User: The target is bacterial alkylmercury lyase: MRIEVFYIAGCPNAQPTVERVAGVLKDLGITAEIVQLPVSDPASASAIRFLGSPTIHVNGVDAEPSARTFNQFGLMCRTYLEGPRSEGVPSTGLIRQALLEALSPREPKMGETR

The starting antibody Fv, numbered sequentially along each chain, is: VH: QVQLQESGPGLVKPSETLSLTCTVSGGSIISIFDDWGWIRQPPGKGLEWIGSIYSSGSANYNPSLKSRVTISVDTSKNQFSLKMNSMTAADTAVYYCARINFPEDGNTLTVNPDLLDYWGQGTLVTVSS VL: QSALTQPPSVSGAPGQRVAISCTGSSAINEFEAEFHWYQQLPRTAPKLLIYGNHRRPSGVPDRFSGSQSGTSASLVITGLQPEDEADYFCQSTDFRRDTVVFGTGTKVTVL

Folding the sequences together gives this model.
């Protein structure tokens, strides 16, 4: 499993996002690589479907299902709607669902693989 | 850089309880990325995992030792500890503490459970009357 | 019995290639198997040598390489040097995710 965390240089939410992804992977017992990738220009933002800092792709797919049809790419901050508040870091619940979706039809490493 | 040092008695009498402490320096024992483990090695023999304590506060133990082992954390002292009850001569070994961590290579963080990236020097514990 | 079996010893002359096998039992998850390797120099603590089957930590020479096939792993040392004389242990996780398992260990002797 490959997880890409795209960010703008100096984004205060980049490292907390990496930490949260790592924590959810550990709780689920999933082996994965987290690749931290800076985005520095609008052409790159468009090419990778960057919806603002931070953006998370799990095996190339945006971690937020509702965002996968968005096309407003750019060098901007990204906010995540977590109940009544907007957040700069995606919730553990959002991350967990994205990771579990990426394993389907495969079982998570936390359990037996049989 | 993180460093680990074991401390405790070098001699334990049969049937008594071993108590070892691992002091962590150069980093915090409280980290979502770090777990902590105890490993032992009888003289001239191989490595045996004793158990690990996770950032959640839960522990996992070697089934052959589980009934007599407890691992705990003291966050105020930046330490984690091993207690092993009912020691016998077969428990004579060098005891190591170690960090379980996620290695970073350039921009890539590899999340892999049970990787022991830093080890203490080890402390010999002899069980003898 | 250990879930990971290694030959007790291997030997080679300086400059030669040696390989150390780590043979996994059915307890090792063939789909998710991850192997780590540790070098233990005489009278010292083990040191991480290879992780994630094939990755080298900073400071480990590129003459050390690892590979994985199914439930088994291999460590290869090319250009064998006198300082490589040590014990080598593979490590993996039981596929039930309950226990850490070490290989039986291999002593490398440089002739």

All structures and binding effects here are computed, not measured.

The first round puts proline in place of light Ser26 and tyrosine in place of light Arg97. Is binding predicted to stay unchanged?

Reply: Yes, essentially. Position 26 has no steady target contact with either residue. Arg97 hydrogen-bonds to the backbone of target Gly29 and rests against Gly29 and Lys109, and tyrosine gives all this up. Shedding a positive charge near Lys109 may offset the loss. The starting design remains the incumbent.

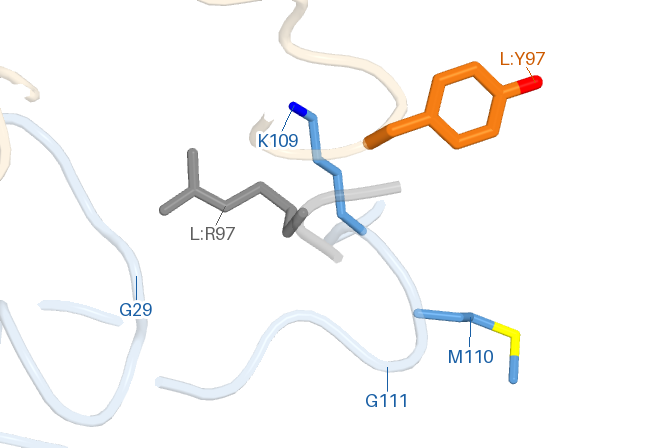
Tyrosine in place of light Arg97 near target Gly29 and Lys109, with the old side chain gray, the new one orange and target residues blue. The close-ups each come from a single predicted structure, whose polar contacts are dashed; only those that persist from model to model count as bonds in the text.

User: How does proline in place of light Arg96 alter predicted recognition?

Reply: Recognition is about the same. Arg96 only grazes target Glu112, and proline makes no lasting contact, so there seems little to lose. The incumbent stays.

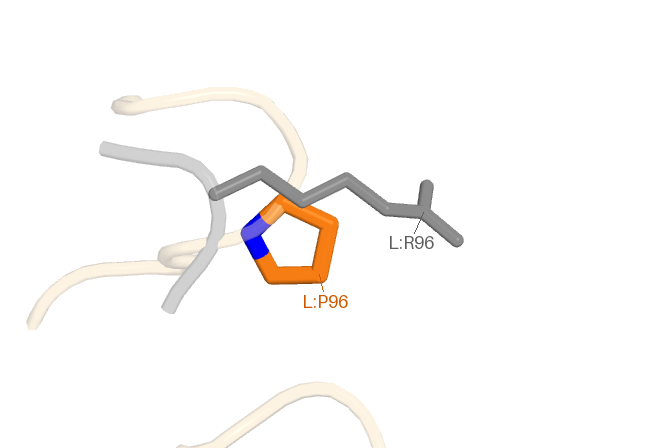
Proline in place of light Arg96, with the old binder overlaid on the new pose and no target residue close enough to draw.

User: How does a variant with isoleucine in place of heavy Leu109 and serine in place of light Arg96 stack up against the incumbent?

Reply: Roughly level in predicted binding, so neither change is kept. Position 109, in heavy CDR3, retains its backbone hydrogen bond to target Ile34 but stops packing against it. Serine loses the faint touch on target Glu112. Heavy Asn107 gains packing on target Gln36, while light Glu34 leaves target Thr31, perhaps an even trade.

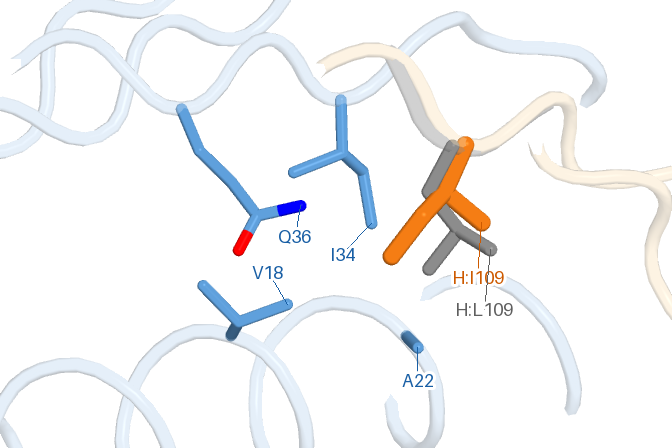
Isoleucine in place of heavy Leu109, with target Val18, Ala22, Ile34 and Gln36.

User: Which direction does predicted binding move with asparagine in place of light Arg96?

Reply: Nowhere; it stays about flat, and the incumbent holds. The brush with target Glu112 goes, and heavy Asp35 settles against target Lys26. Since proline, serine and asparagine all appear tolerated, position 96 probably contributes little.

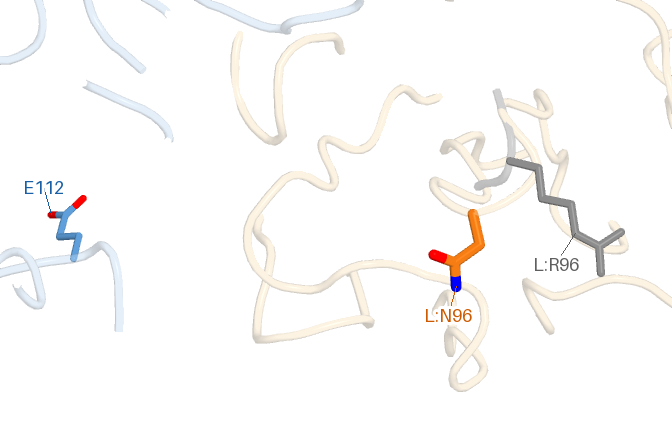
Asparagine in place of light Arg96, with target Glu112.

User: What verdict would you give asparagine in place of heavy Ser55?

Reply: Neutral; predicted binding is flat. In heavy CDR2, serine and asparagine both hydrogen-bond to target Lys26, so one uncharged polar partner replaces another. Heavy Pro113 also comes to rest on target Gly29, without evident benefit. The change is not kept.

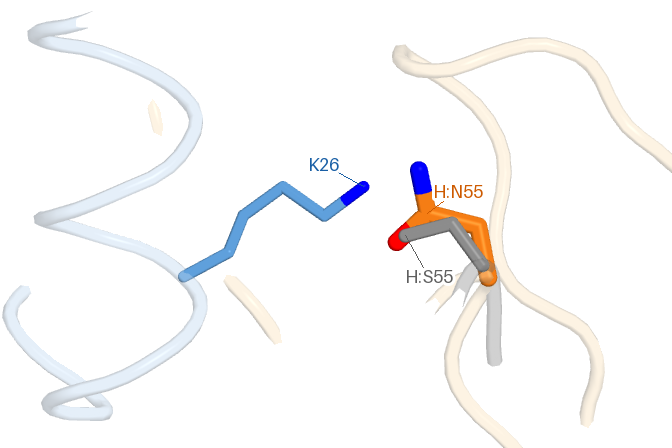
Asparagine in place of heavy Ser55, with target Lys26.

User: Does proline in place of heavy Val111 leave binding intact?

Reply: No, predicted binding is far worse, and the incumbent stays. Val111 nestles against target Ala22, Leu25 and Ile34, between a helix and a strand, and its backbone hydrogen-bonds to that of target Ala32. The variant cannot be placed reliably, so the cause is an inference: proline lacks an amide hydrogen and restricts the backbone, which could disrupt pairing with the strand.

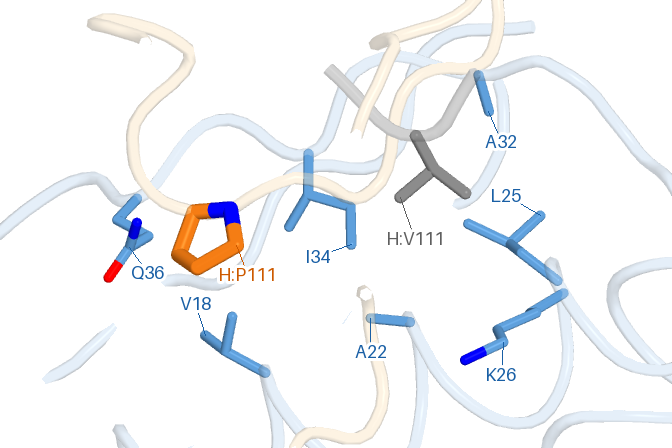
Proline in place of heavy Val111, overlaid on the earlier pose, with target Ala22, Leu25, Ala32 and Ile34.

User: With glycine in place of heavy Phe33 and serine in place of heavy Asp34, is binding unchanged?

Reply: No, predicted binding goes down, and the pair is dropped. In heavy CDR1, Phe33 lies against target Glu19 and Ala22, while Asp34 just reaches target Lys26. Losing the ring's cover over the helix could hurt, as could losing a negative charge near lysine. The variant's pose is uncertain, and the two effects cannot be separated.

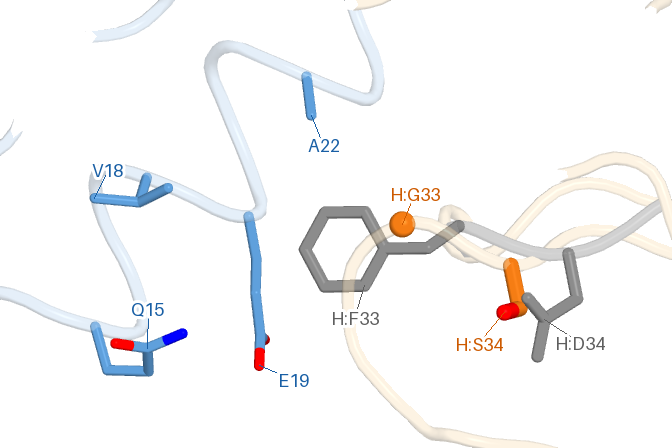
Glycine in place of heavy Phe33 and serine in place of heavy Asp34, with target Gln15, Val18, Glu19 and Ala22.

User: How does aspartate in place of heavy Ser55 alter recognition?

Reply: Predicted recognition improves. The hydrogen bond to target Lys26 becomes a salt bridge, joining the one heavy Asp35 makes in the starting design. Asparagine is similar in size and makes no difference here, so the negative charge is the likely reason. This variant becomes the incumbent.

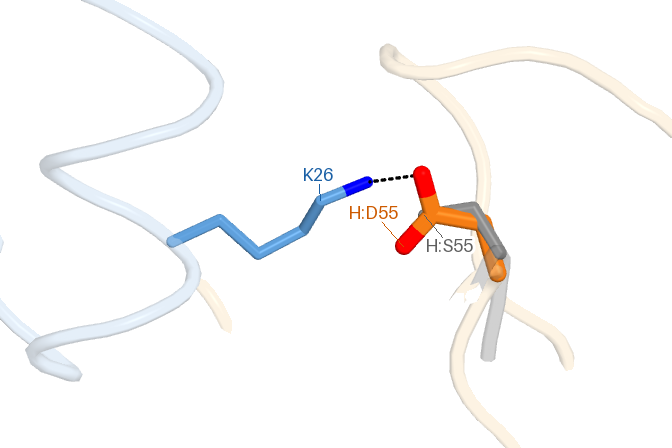
Aspartate in place of heavy Ser55, with target Lys26.

User: How does the variant with lysine in place of light Arg55 compare with that incumbent?

Reply: It is ahead in predicted binding and takes over. Arg55, in light CDR2, forms a salt bridge with target Glu33, whereas lysine holds no steady contact. However, heavy Asn112 now hydrogen-bonds to the backbone of target Leu25 and Ile30, and through its own backbone to target Thr31. Releasing the bridge may let heavy CDR3 sit better against the loop following the target's helix.

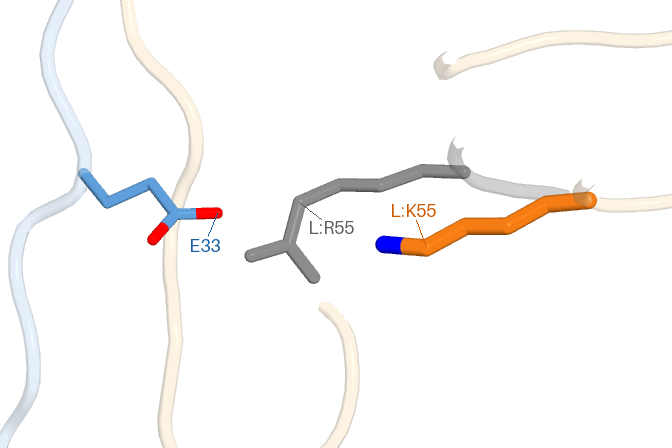
Lysine in place of light Arg55, with target Glu33.

User: Which way does binding move with asparagine in place of light Glu30?

Reply: Downward in the prediction, so the glutamate stays. Neither residue at this light CDR1 position makes lasting contact with the target, and the contacts do not explain the decline.

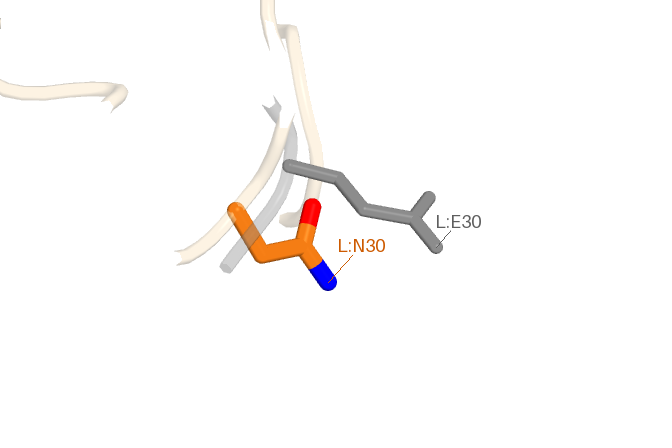
Asparagine in place of light Glu30, with the old binder overlaid on the new pose and no target residue near enough to show.

User: What is the verdict on arginine in place of heavy Ser58 together with isoleucine in place of heavy Leu109?

Reply: Unfavourable; predicted binding goes down, and neither is kept. Ser58 has no steady contact, and arginine only skims target Asp27. Ile109 keeps the backbone bond to target Ile34 but loses the packing. The pose shifts: heavy Phe33 and Pro113 gain packing on target Ala22 and Gly29 respectively, but heavy Asn112 loses its bonds to target Leu25, Ile30 and Thr31. That loss may be the cost, though neither change can be blamed alone.

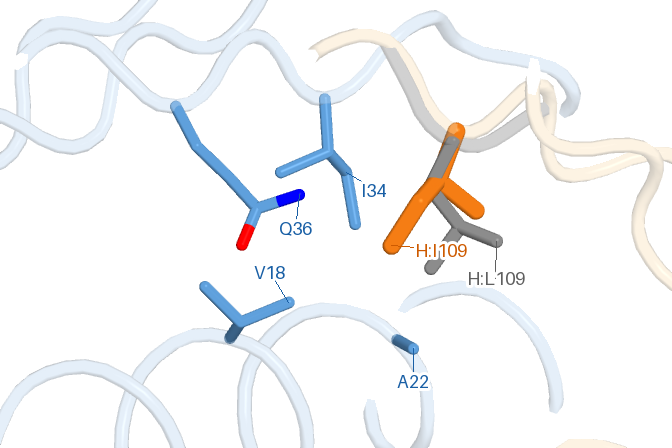
Isoleucine in place of heavy Leu109, with target Val18, Ala22, Ile34 and Gln36.

User: Does asparagine in place of light Glu34 leave binding intact?

Reply: No, it is predicted to impair binding severely, and the incumbent stands. Glu34 has no steady contact at this stage, while asparagine hydrogen-bonds to target Thr31. But the pose moves. Heavy Pro113 presses on target Gly29 and Ile30, heavy Ile32 loses its backbone bond to target Lys26, and heavy Asn112 lets go of target Leu25 and Ile30. The new bond apparently cannot repay those losses.

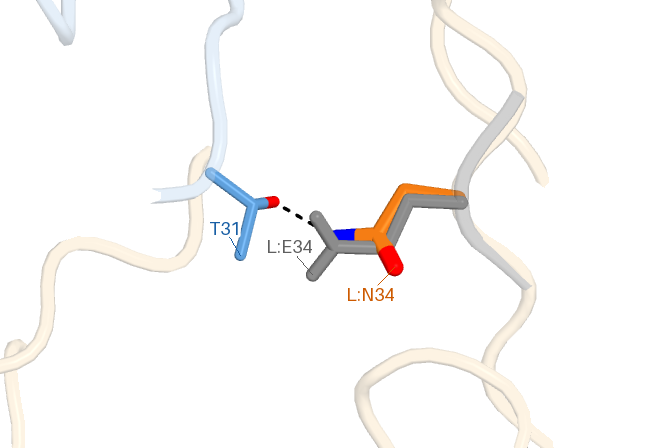
Asparagine in place of light Glu34, with target Thr31 and the old binder overlaid on the new pose.

User: Do threonine in place of heavy Ser56 and isoleucine in place of heavy Leu109 leave binding unchanged?

Reply: No, predicted binding falls sharply, and both are discarded. Position 56 has no stable contact either way, and Ile109 again keeps only its backbone bond to target Ile34. The binder shifts, adding packing on target Ala22, Gly29 and Thr31 but breaking heavy Asn112's hydrogen bonds. Isoleucine appears tolerated in the third round, before those bonds exist, so it may suit this incumbent less, although threonine could also be responsible.

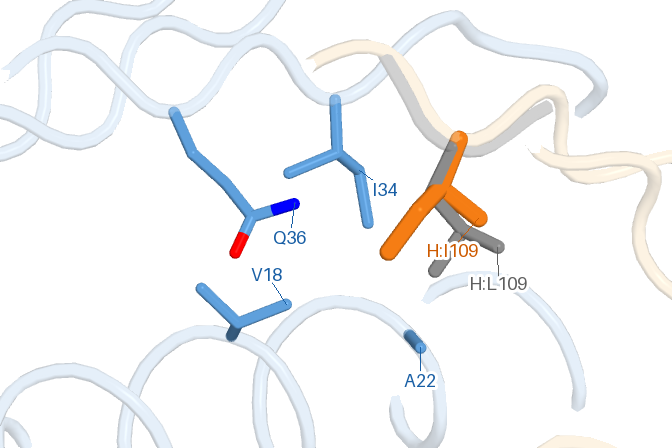
Isoleucine in place of heavy Leu109, beside target Val18, Ala22, Ile34 and Gln36.

User: How does valine in place of heavy Ile32 alter recognition?

Reply: Predicted recognition worsens, so isoleucine stays. Valine preserves both the packing on target Glu19 and the backbone bond to target Lys26, and heavy Phe33 gains contact with target Ala22. Yet heavy Asn112 again loses its hydrogen bonds. The smaller side chain may subtly alter how the binder sits on the helix.

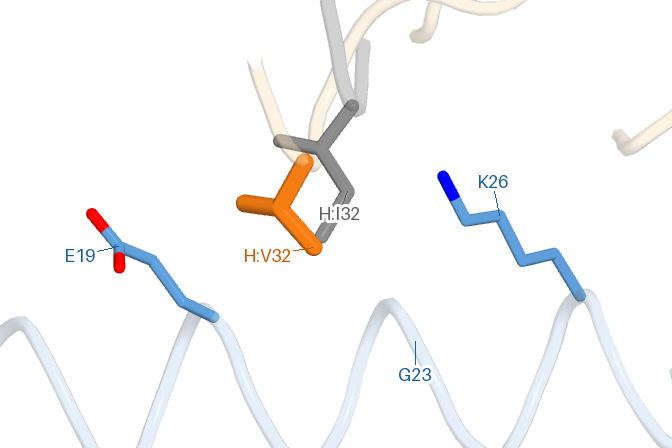
Valine in place of heavy Ile32, with target Glu19, Gly23 and Lys26.

User: How does serine in place of heavy Tyr54, plus methionine in place of heavy Val111, stack up against the incumbent?

Reply: Ahead of it in predicted binding, and both changes carry forward. Methionine keeps valine's packing on target Ala22, Leu25 and Ile34 and the backbone bond to Ala32. Tyr54 leans on target Lys26, which serine hardly reaches, but the backbones of heavy Ser31 and Asp34 now hydrogen-bond to that lysine. Heavy Asn112 adds packing on target Gly29. Removing the ring may make room around the lysine, and flexible methionine may fill the hydrophobic patch better, but the credit cannot be divided.

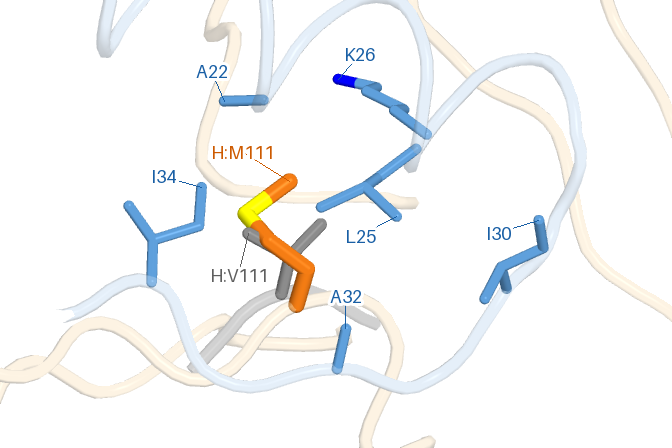
Methionine in place of heavy Val111, with target Ala22, Leu25, Ala32 and Ile34.

User: Which direction does binding move with arginine in place of heavy Ser58 and phenylalanine in place of light Asn29?

Reply: Upward in the prediction, making this the incumbent. Where serine has no steady contact, arginine hydrogen-bonds to the backbone of target Lys26, plausibly helping cap the helix end. Light position 29 stays out of contact, and heavy Ile32 trades packing on target Glu19 for Gly23. Arg58 also appears in an earlier losing pair, so any benefit probably depends on its surroundings, and phenylalanine may contribute indirectly.

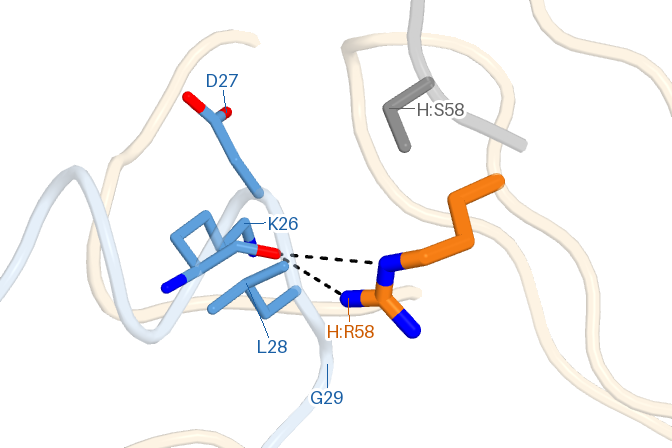
Arginine in place of heavy Ser58, with target Lys26, Asp27, Leu28 and Gly29.

User: Which design is best overall?

Reply: This incumbent, which has a confidently modelled interface and is predicted to bind far better than the start. It carries heavy Ser54, Asp55, Arg58 and Met111, and light Phe29 and Lys55: VH: QVQLQESGPGLVKPSETLSLTCTVSGGSIISIFDDWGWIRQPPGKGLEWIGSISDSGRANYNPSLKSRVTISVDTSKNQFSLKMNSMTAADTAVYYCARINFPEDGNTLTMNPDLLDYWGQGTLVTVSS VL: QSALTQPPSVSGAPGQRVAISCTGSSAIFEFEAEFHWYQQLPRTAPKLLIYGNHKRPSGVPDRFSGSQSGTSASLVITGLQPEDEADYFCQSTDFRRDTVVFGTGTKVTVL

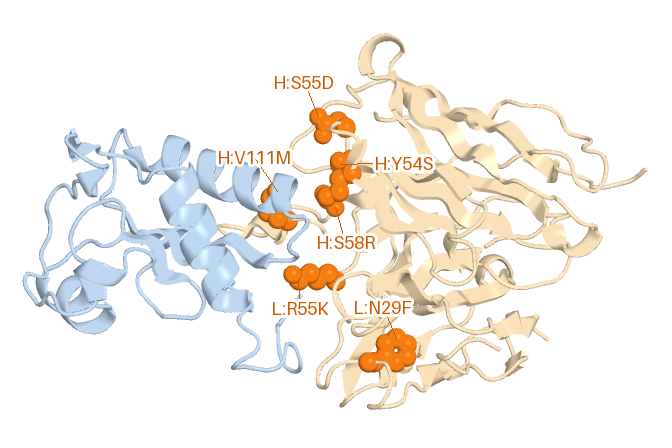
The final complex, with the target pale blue, the binder pale orange and side chains that differ from the start as orange spheres.

User: What does this target want from a binder?

Reply: The predictions favour a heavy-chain grip on its helix, adjoining loop and strand. Target Lys26 wants negative charge and hydrogen-bond partners, supplied by heavy Asp35, the backbones of heavy Ser31 and Asp34, and heavy Arg58 at its backbone. Aspartate is also favoured at heavy 55, although its salt bridge is not among the final design's steady contacts.

Target Ala22, Leu25 and Ile34 suit a hydrophobic side chain such as methionine at heavy 111, with heavy Ile32 covering the helix nearby. The strand wants backbone pairing from heavy 107, 109 and 111, and the loop suits the small polar side chain of heavy Asn112.

The predictions disfavour proline at heavy 111, shortening heavy Ile32, stripping heavy Phe33 and Asp34 together, and asparagine at light 30 or 34. Above all, they argue against buying a new contact at the price of heavy Asn112's hydrogen bonds.